A tyrosine on a β-strand, offering both an aromatic face and a hydrogen-bonding hydroxyl, stood out in a site built largely from loops and helices. It belonged to the target, a DUF1801 domain-containing protein from a Flavobacteriales bacterium.

Target sequence: MIINKRLKRSTPSLEVYWSAIQEVRRNELSVVRNLILDVWPQAQLDMALNMPTFHLEGEPFCALADQKNFMVLYVMPYDLLNAFRNELIVQNHGRSCIRFKRLTPELLDLFDRIIKYTGSRFTESTYYGKASNAHTFLRHVPLT

Starting binder, a 90-residue helical miniprotein: QEEEEEEEEEEEYESLIEEFIAYYWLPRYRYRRALKRLKEEGEEEEVEELEEEFKEFSKKIRRRMARLLRKYNKFKRKRRRRLRRRRRRQ

Here is the predicted structure of the unmutated complex.
Amino acid sequence: MIINKRLKRSTPSLEVYWSAIQEVRRNELSVVRNLILDVWPQAQLDMALNMPTFHLEGEPFCALADQKNFMVLYVMPYDLLNAFRNELIVQNHGRSCIRFKRLTPELLDLFDRIIKYTGSRFTESTYYGKASNAHTFLRHVPLT
Amino acid sequence: QEEEEEEEEEEEYESLIEEFIAYYWLPRYRYRRALKRLKEEGEEEEVEELEEEFKEFSKKIRRRMARLLRKYNKFKRKRRRRLRRRRRRQ
Repeated sequence: MIINKRLKRSTPSLEVYWSAIQEVRRNELSVVRNLILDVWPQAQLDMALNMPTFHLEGEPFCALADQKNFMVLYVMPYDLLNAFRNELIVQNHGRSCIRFKRLTPELLDLFDRIIKYTGSRFTESTYYGKASNAHTFLRHVPLT
Repeated sequence: QEEEEEEEEEEEYESLIEEFIAYYWLPRYRYRRALKRLKEEGEEEEVEELEEEFKEFSKKIRRRMARLLRKYNKFKRKRRRRLRRRRRRQ
């Protein structure tokens, strides 16, 4: 697809993507991956968003990325991140992501609480769409 | 100084990726899943409706996608210039 081409992103397999990550970062991202799957063993992992993407209830829930200067945890139901606003203000974060250079025990604890909370309330987020609703693709995308 | 500028540029790039996720990758993923489901259920009228809605959605975001691509190209030019300067200093 033309956008992927312009972003210099191919759609590699999970195995190809993971093996290309520098070893230290791969180990830390693997810790976060294992945390997510430990908390939500039913989560499906694929490359749906051109990065390791975890699905709950048939929808993308969160994702992990290796970027040039940061590792990134994306949280699709970002409205639920408001519950962590005071803790996130001291972190390098975007609207729907937390960027990190090193996985400290404090950050891992924060991730654990975020993954537990956002997953347990996933279907309550403005992001989550019902599987039978043909219009679900527009719920979380501002059109203005 | 140069390291701070590079980090700020990478944060801008990451913010751009967030917008591509929100306006491009995620809507297309959800569309394909909804389309597949409706086809499997034999919902031909709903399929046509969904296809038309996605077509209209794509029209509505066309200007935004053009802006995102311009930002991406600007970022690539900055990264390319930085690499050239570093090679000259060696």

Every structure and outcome here was computed, and none was measured at the bench. Each candidate was compared with the baseline, the best design up to that point.

## Candidate 1: Y29M

Y29M left predicted binding about the same and was not kept. On the binder's first helix, Y29 had rested against target A48, H55 and P60, hydrogen-bonding to H55. Methionine retained A48 and P60, while binder R33 picked up a hydrogen bond to H55, perhaps compensating.

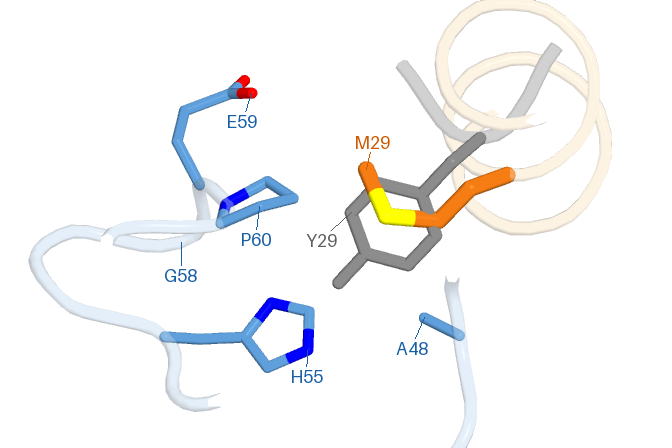
Y29M near target A48, H55 and P60, with the old side chain gray, the new one orange and target residues blue. These views use one predicted model apiece and draw its polar contacts as dashes; the text follows the consensus of the predictions, so the two can differ.

## Candidate 2: E6G and Y72F

Together, E6G and Y72F underperformed in silico. Binder E6 had formed a salt bridge with target K68, and Y72, on the second helix, had hydrogen-bonded to the backbone of target R6 and L7. Neither new side chain could make those bonds, and glycine tends to weaken helices. The candidate could not be placed reliably, so the cause remained uncertain.

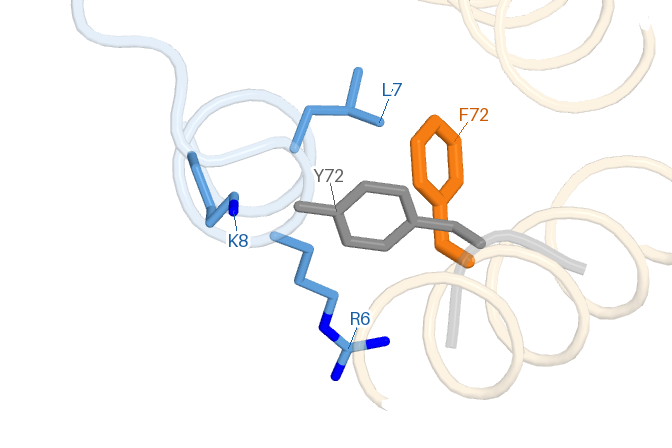
Y72F, laid onto the earlier pose, beside target R6, L7 and K8.

## Candidate 3: E14W

E14W was predicted to bind worse. Binder E14 had lain against target V72, R99 and the strand tyrosine Y74, with a hydrogen bond to the last. No dependable arrangement emerged for tryptophan, whose bulky ring may have been a poor substitute for a carboxylate in this partly polar spot.

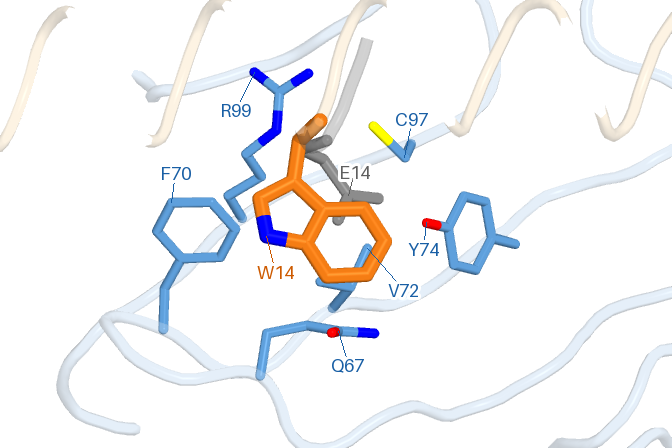
E14W among target V72, Y74 and R99.

## Candidate 4: I21F

I21F was computed to be unfavorable. Binder I21 had nestled against target M51, Y74 and M76. Phenylalanine is also hydrophobic, suggesting a problem of size or shape, although the modelled complex was too uncertain to confirm it.

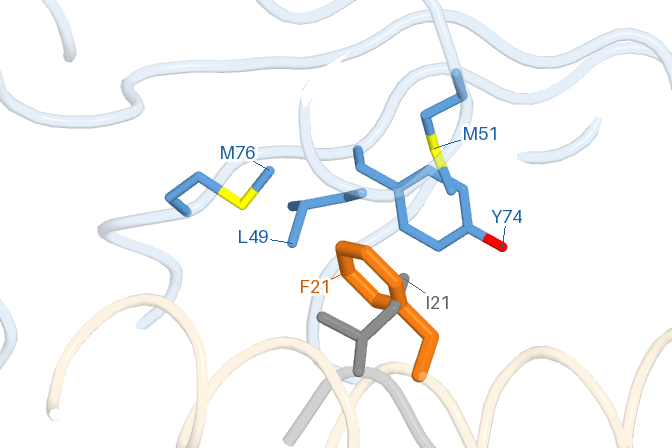
I21F beside target M51, Y74 and M76.

## Candidate 5: A22F

With A22F, the design was expected to be a far stronger binder, and it became the baseline. The small first-helix alanine had only grazed target R95, H140 and V141, whereas phenylalanine reached M76, Y78 and S96. Filling underused space beside a methionine and an aromatic ring probably outweighed binder E18's lost contacts with target Y74 and C97.

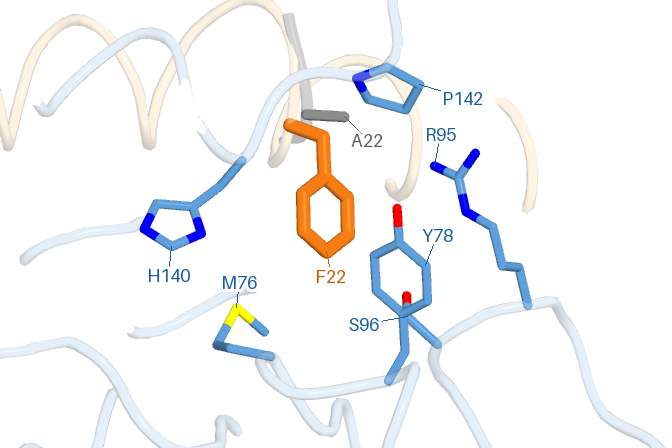
A22F with target M76, Y78 and S96.

## Candidate 6: Y13V, Y24Q and R79M

Combining Y13V, Y24Q and R79M made little computed difference, so the baseline stood. Binder Y13 and R79 had been marginal, but Y24 had contacted target I3, N4 and L7, hydrogen-bonding to N4. None of the replacements engaged the target consistently. The contacts did not explain why these losses were tolerated.

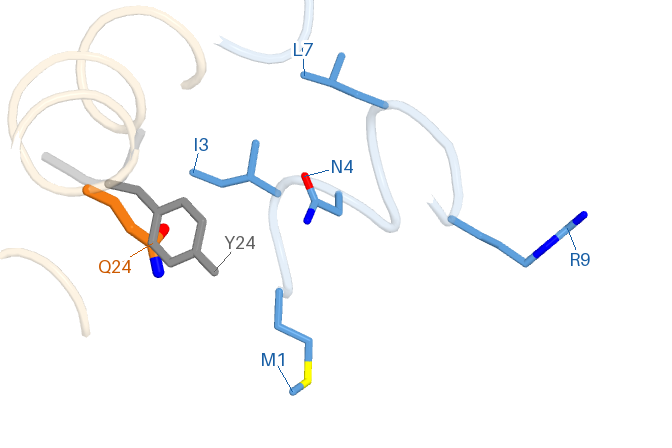
Y24Q near target I3, N4 and L7.

## Candidate 7: E12Q and K60R

The pair E12Q and K60R outperformed the baseline in silico, and both were carried forward. Binder position 12 had no lasting contact before or after, and R60 merely brushed target L138. Binder F22 gained target Y127, but other contacts disappeared, leaving no clear structural explanation.

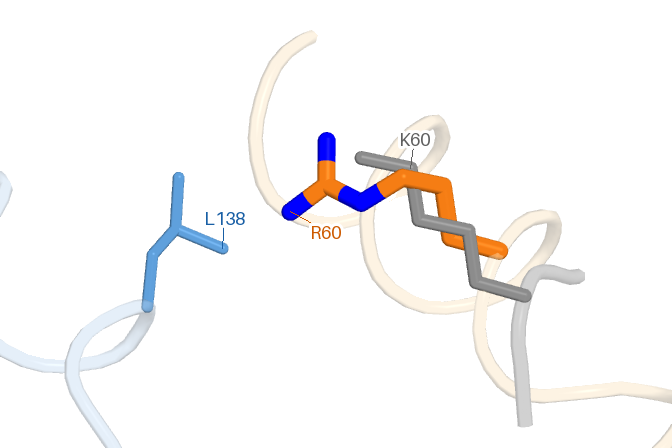
K60R beside target L138.

## Candidate 8: W25Y and Y72L

A weaker binder was predicted from W25Y with Y72L. Binder W25 had leaned on target L49 and N50; tyrosine exchanged L49 for L7 and hydrogen-bonded to N50. Leucine at 72 gave up that position's contact with target L7, and binder M65 and L69 lost target I3. A looser second helix may have outweighed the new bond.

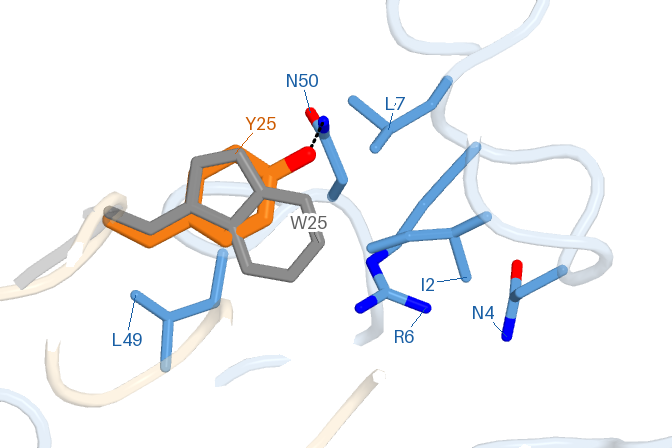
W25Y among target L7, L49 and N50.

## Candidate 9: E10V, Y29W and N73K

E10V, Y29W and N73K together came out about level in silico and were set aside. The binder shifted, and W29 added target L49 to the tyrosine's partners. Meanwhile V10 lost the glutamate's contacts with target K68, N69 and F70, and K73 lost a faint touch on target R6. Gains and losses may have cancelled.

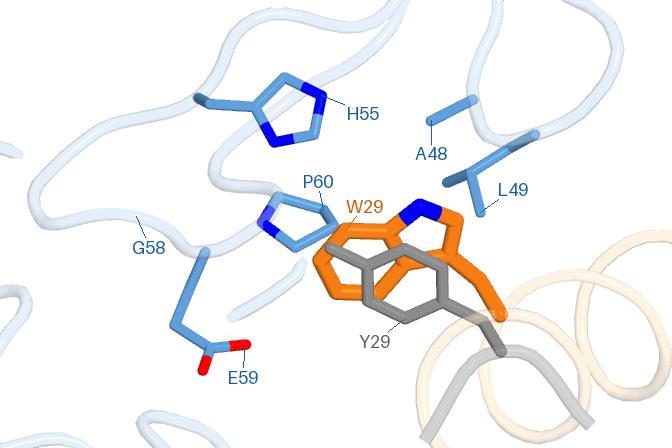
Y29W against target A48, L49, H55 and P60.

## Candidate 10: I17Y, R37S and M65F

The candidate carrying I17Y, R37S and M65F was predicted to bind far worse. Binder Y17 pressed against target Q67 and Y74, which isoleucine had only skimmed, while binder E14 lost its packing with Y74 and its salt bridge to target R99. The tyrosine may have crowded E14, but its effect was not isolated. S37 also dropped a hydrogen bond to the backbone of target S132, while F65 stayed on target I3.

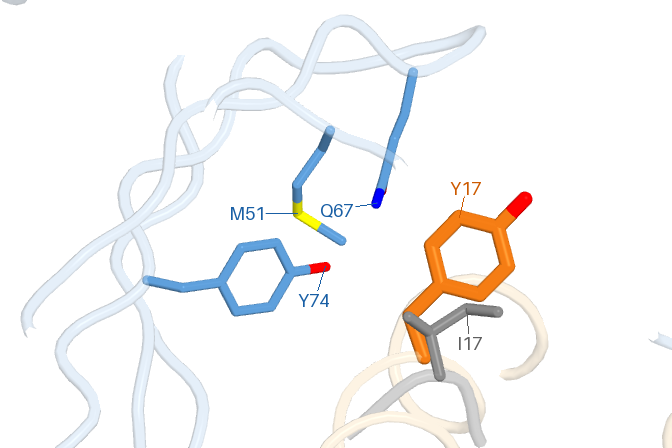
I17Y near target M51, Q67 and Y74.

## Candidate 11: E6L and E10D

E6L plus E10D underperformed in silico. Binder L6 lost a glancing contact with target K68 and N69. The shorter D10 kept target N69 and F70 and hydrogen-bonded to N69, but no longer reached K68. Withdrawing acidic groups from that lysine may have hurt, as may the loss of binder E14's salt bridge with target R99.

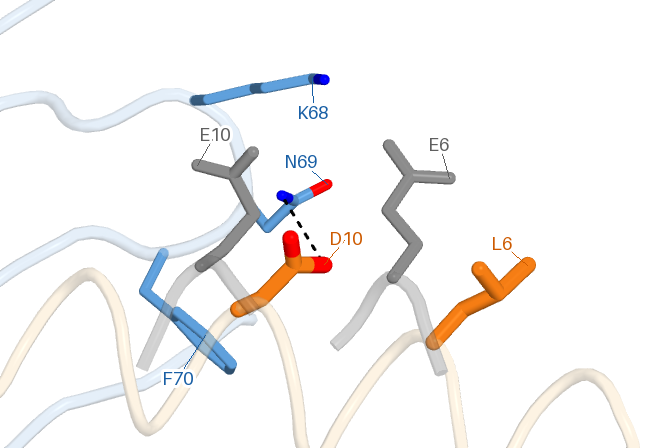
E10D and E6L beside target K68, N69 and F70.

## Candidate 12: E14Q and L26W

E14Q with L26W was computed to be highly unfavorable, and no trustworthy placement was found. Glutamine removed the charge that had paired binder E14 with target R99. Tryptophan added bulk where binder L26 had fitted against target P60 and Y127. Either edit could have been responsible.

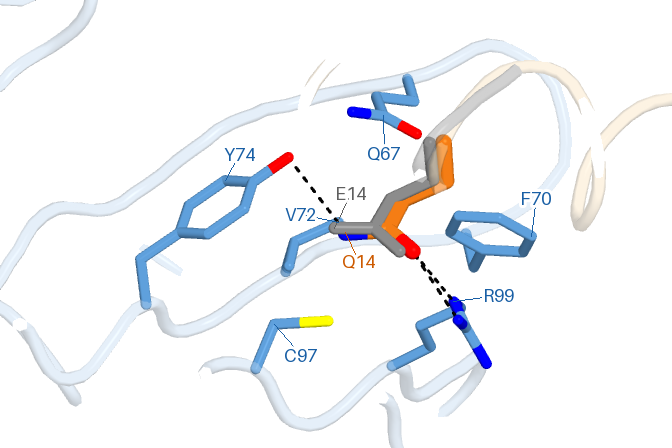
E14Q among target Q67, Y74 and R99.

## Candidate 13: W25R and L69F

W25R and L69F were jointly predicted to bind better, and both entered the baseline. Binder R25 preserved contact with target L49 and N50 and added a hydrogen bond to the backbone of target R6, illustrating how arginine can both pack and donate bonds. F69 lay on hydrophobic target I2 and I3, where leucine had met I3 and R6. The whole binder also shifted, with its E11 replacing E7 opposite target K101, so the benefit may have been distributed.

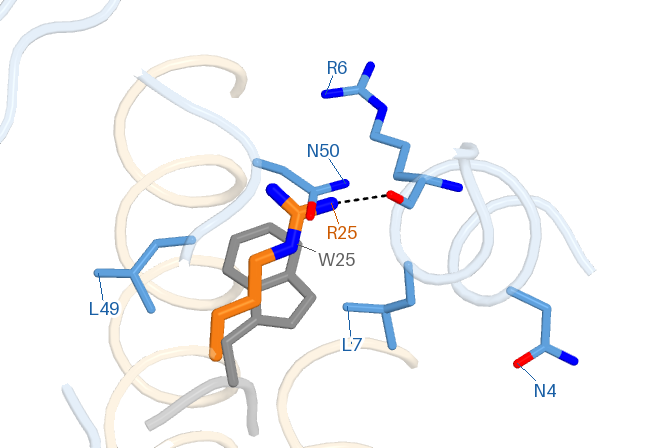
W25R with target R6, L49 and N50.

## Candidate 14: E53I

Predicted binding was essentially unchanged by E53I, which was not adopted. On the second helix, isoleucine maintained packing against target H135 and L138 but gave up a hydrogen bond to H135 and a salt bridge to R139. Those polar bonds may have offered little advantage over hydrophobic contact.

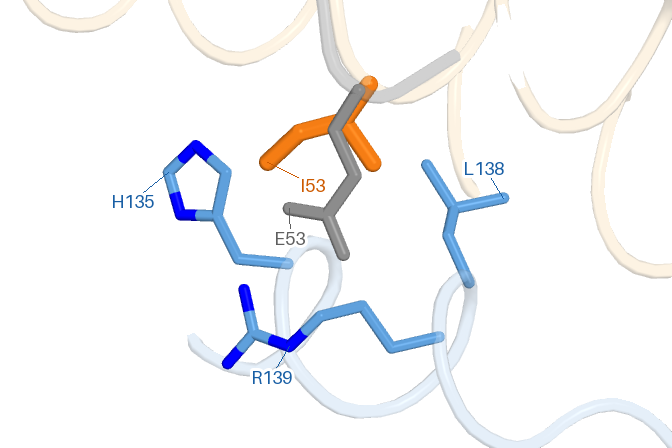
E53I beside target H135, L138 and R139.

## Candidate 15: I17Q and F69I

I17Q and F69I yielded what was expected to be a weaker binder. The pose moved, and binder Q17 only grazed target Q67 and Y74, whereas isoleucine had rested on R6. Binder I69 held target I3 but lost I2. Reduced packing on the target's N-terminal helix was a plausible cause.

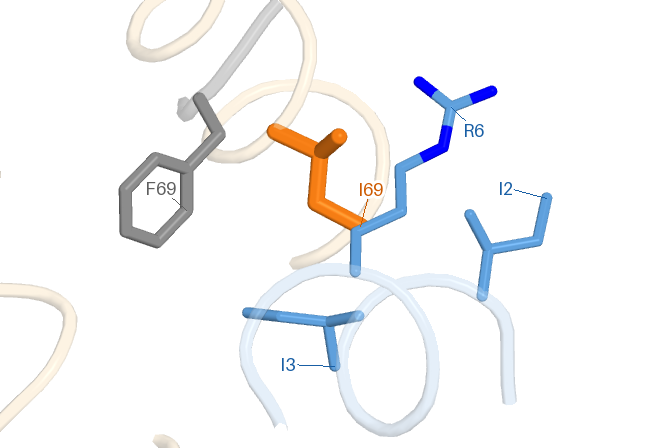
F69I near target I2, I3 and R6, with the old binder laid onto the new pose.

## Candidate 16: S15G, Y23F and Y29W

S15G, Y23F and Y29W together outperformed the baseline in silico and were kept. Binder G15 replaced serine's packing on target R99 with a backbone hydrogen bond. F23 retained target Y78, S96 and P142 but lost V141 and the hydrogen bond to S96, which now bonded to binder E19. W29 kept the tyrosine's partners. Removing the hydroxyl at 23 may have made room for E19, though no single edit could be credited.

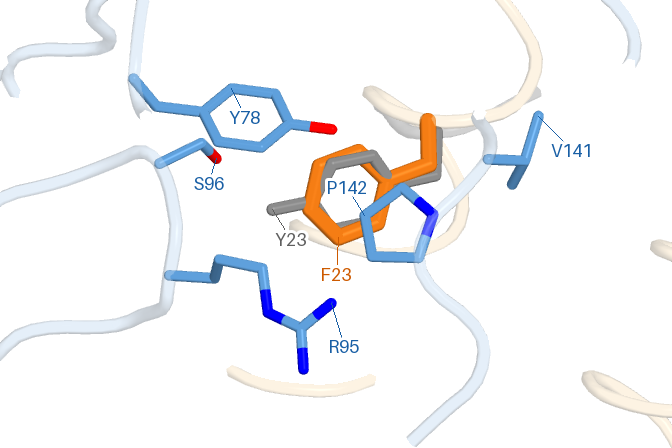
Y23F among target Y78, S96 and P142.

## The resulting design

Candidate 16 was the best overall, with a confidently modelled interface, and was predicted to bind far better than the start. It carried E12Q, S15G, A22F, Y23F, W25R, Y29W, K60R and L69F.

Final sequence: QEEEEEEEEEEQYEGLIEEFIFFYRLPRWRYRRALKRLKEEGEEEEVEELEEEFKEFSKRIRRRMARLFRKYNKFKRKRRRRLRRRRRRQ

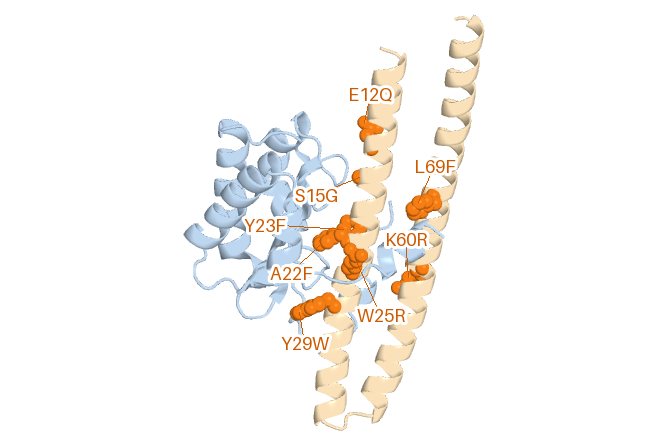
The final complex, with the target pale blue, the binder pale orange and side chains that differ from the start as orange spheres.

The predictions favored a hydrophobic center on the binder's first helix. The clearest evidence was for phenylalanine at 22, which finally lay against target L49, Y74, M76 and S96. Around it sat aliphatic I21 and L26, aromatic F23, and R25, which combined packing with a hydrogen bond. Position 29 accepted several large side chains against target A48 and P60.

Acidic residues bordered this center: binder E11 paired with target K101, E14 and E18 with target R6, and E19 with target R99. On the second helix, the favored design covered target I2 and I3 with hydrophobic F69, helped at I3 by M65, while position 53 tolerated either glutamate or isoleucine.

The predictions disfavored tryptophan at 14 and phenylalanine at 21, both tested before the baseline's pose shifted. Less directly, they argued against combinations that removed acids near the target's basic residues or thinned contact with its N-terminal helix. Added bulk fared best where a small side chain had left hydrophobic target surface within reach.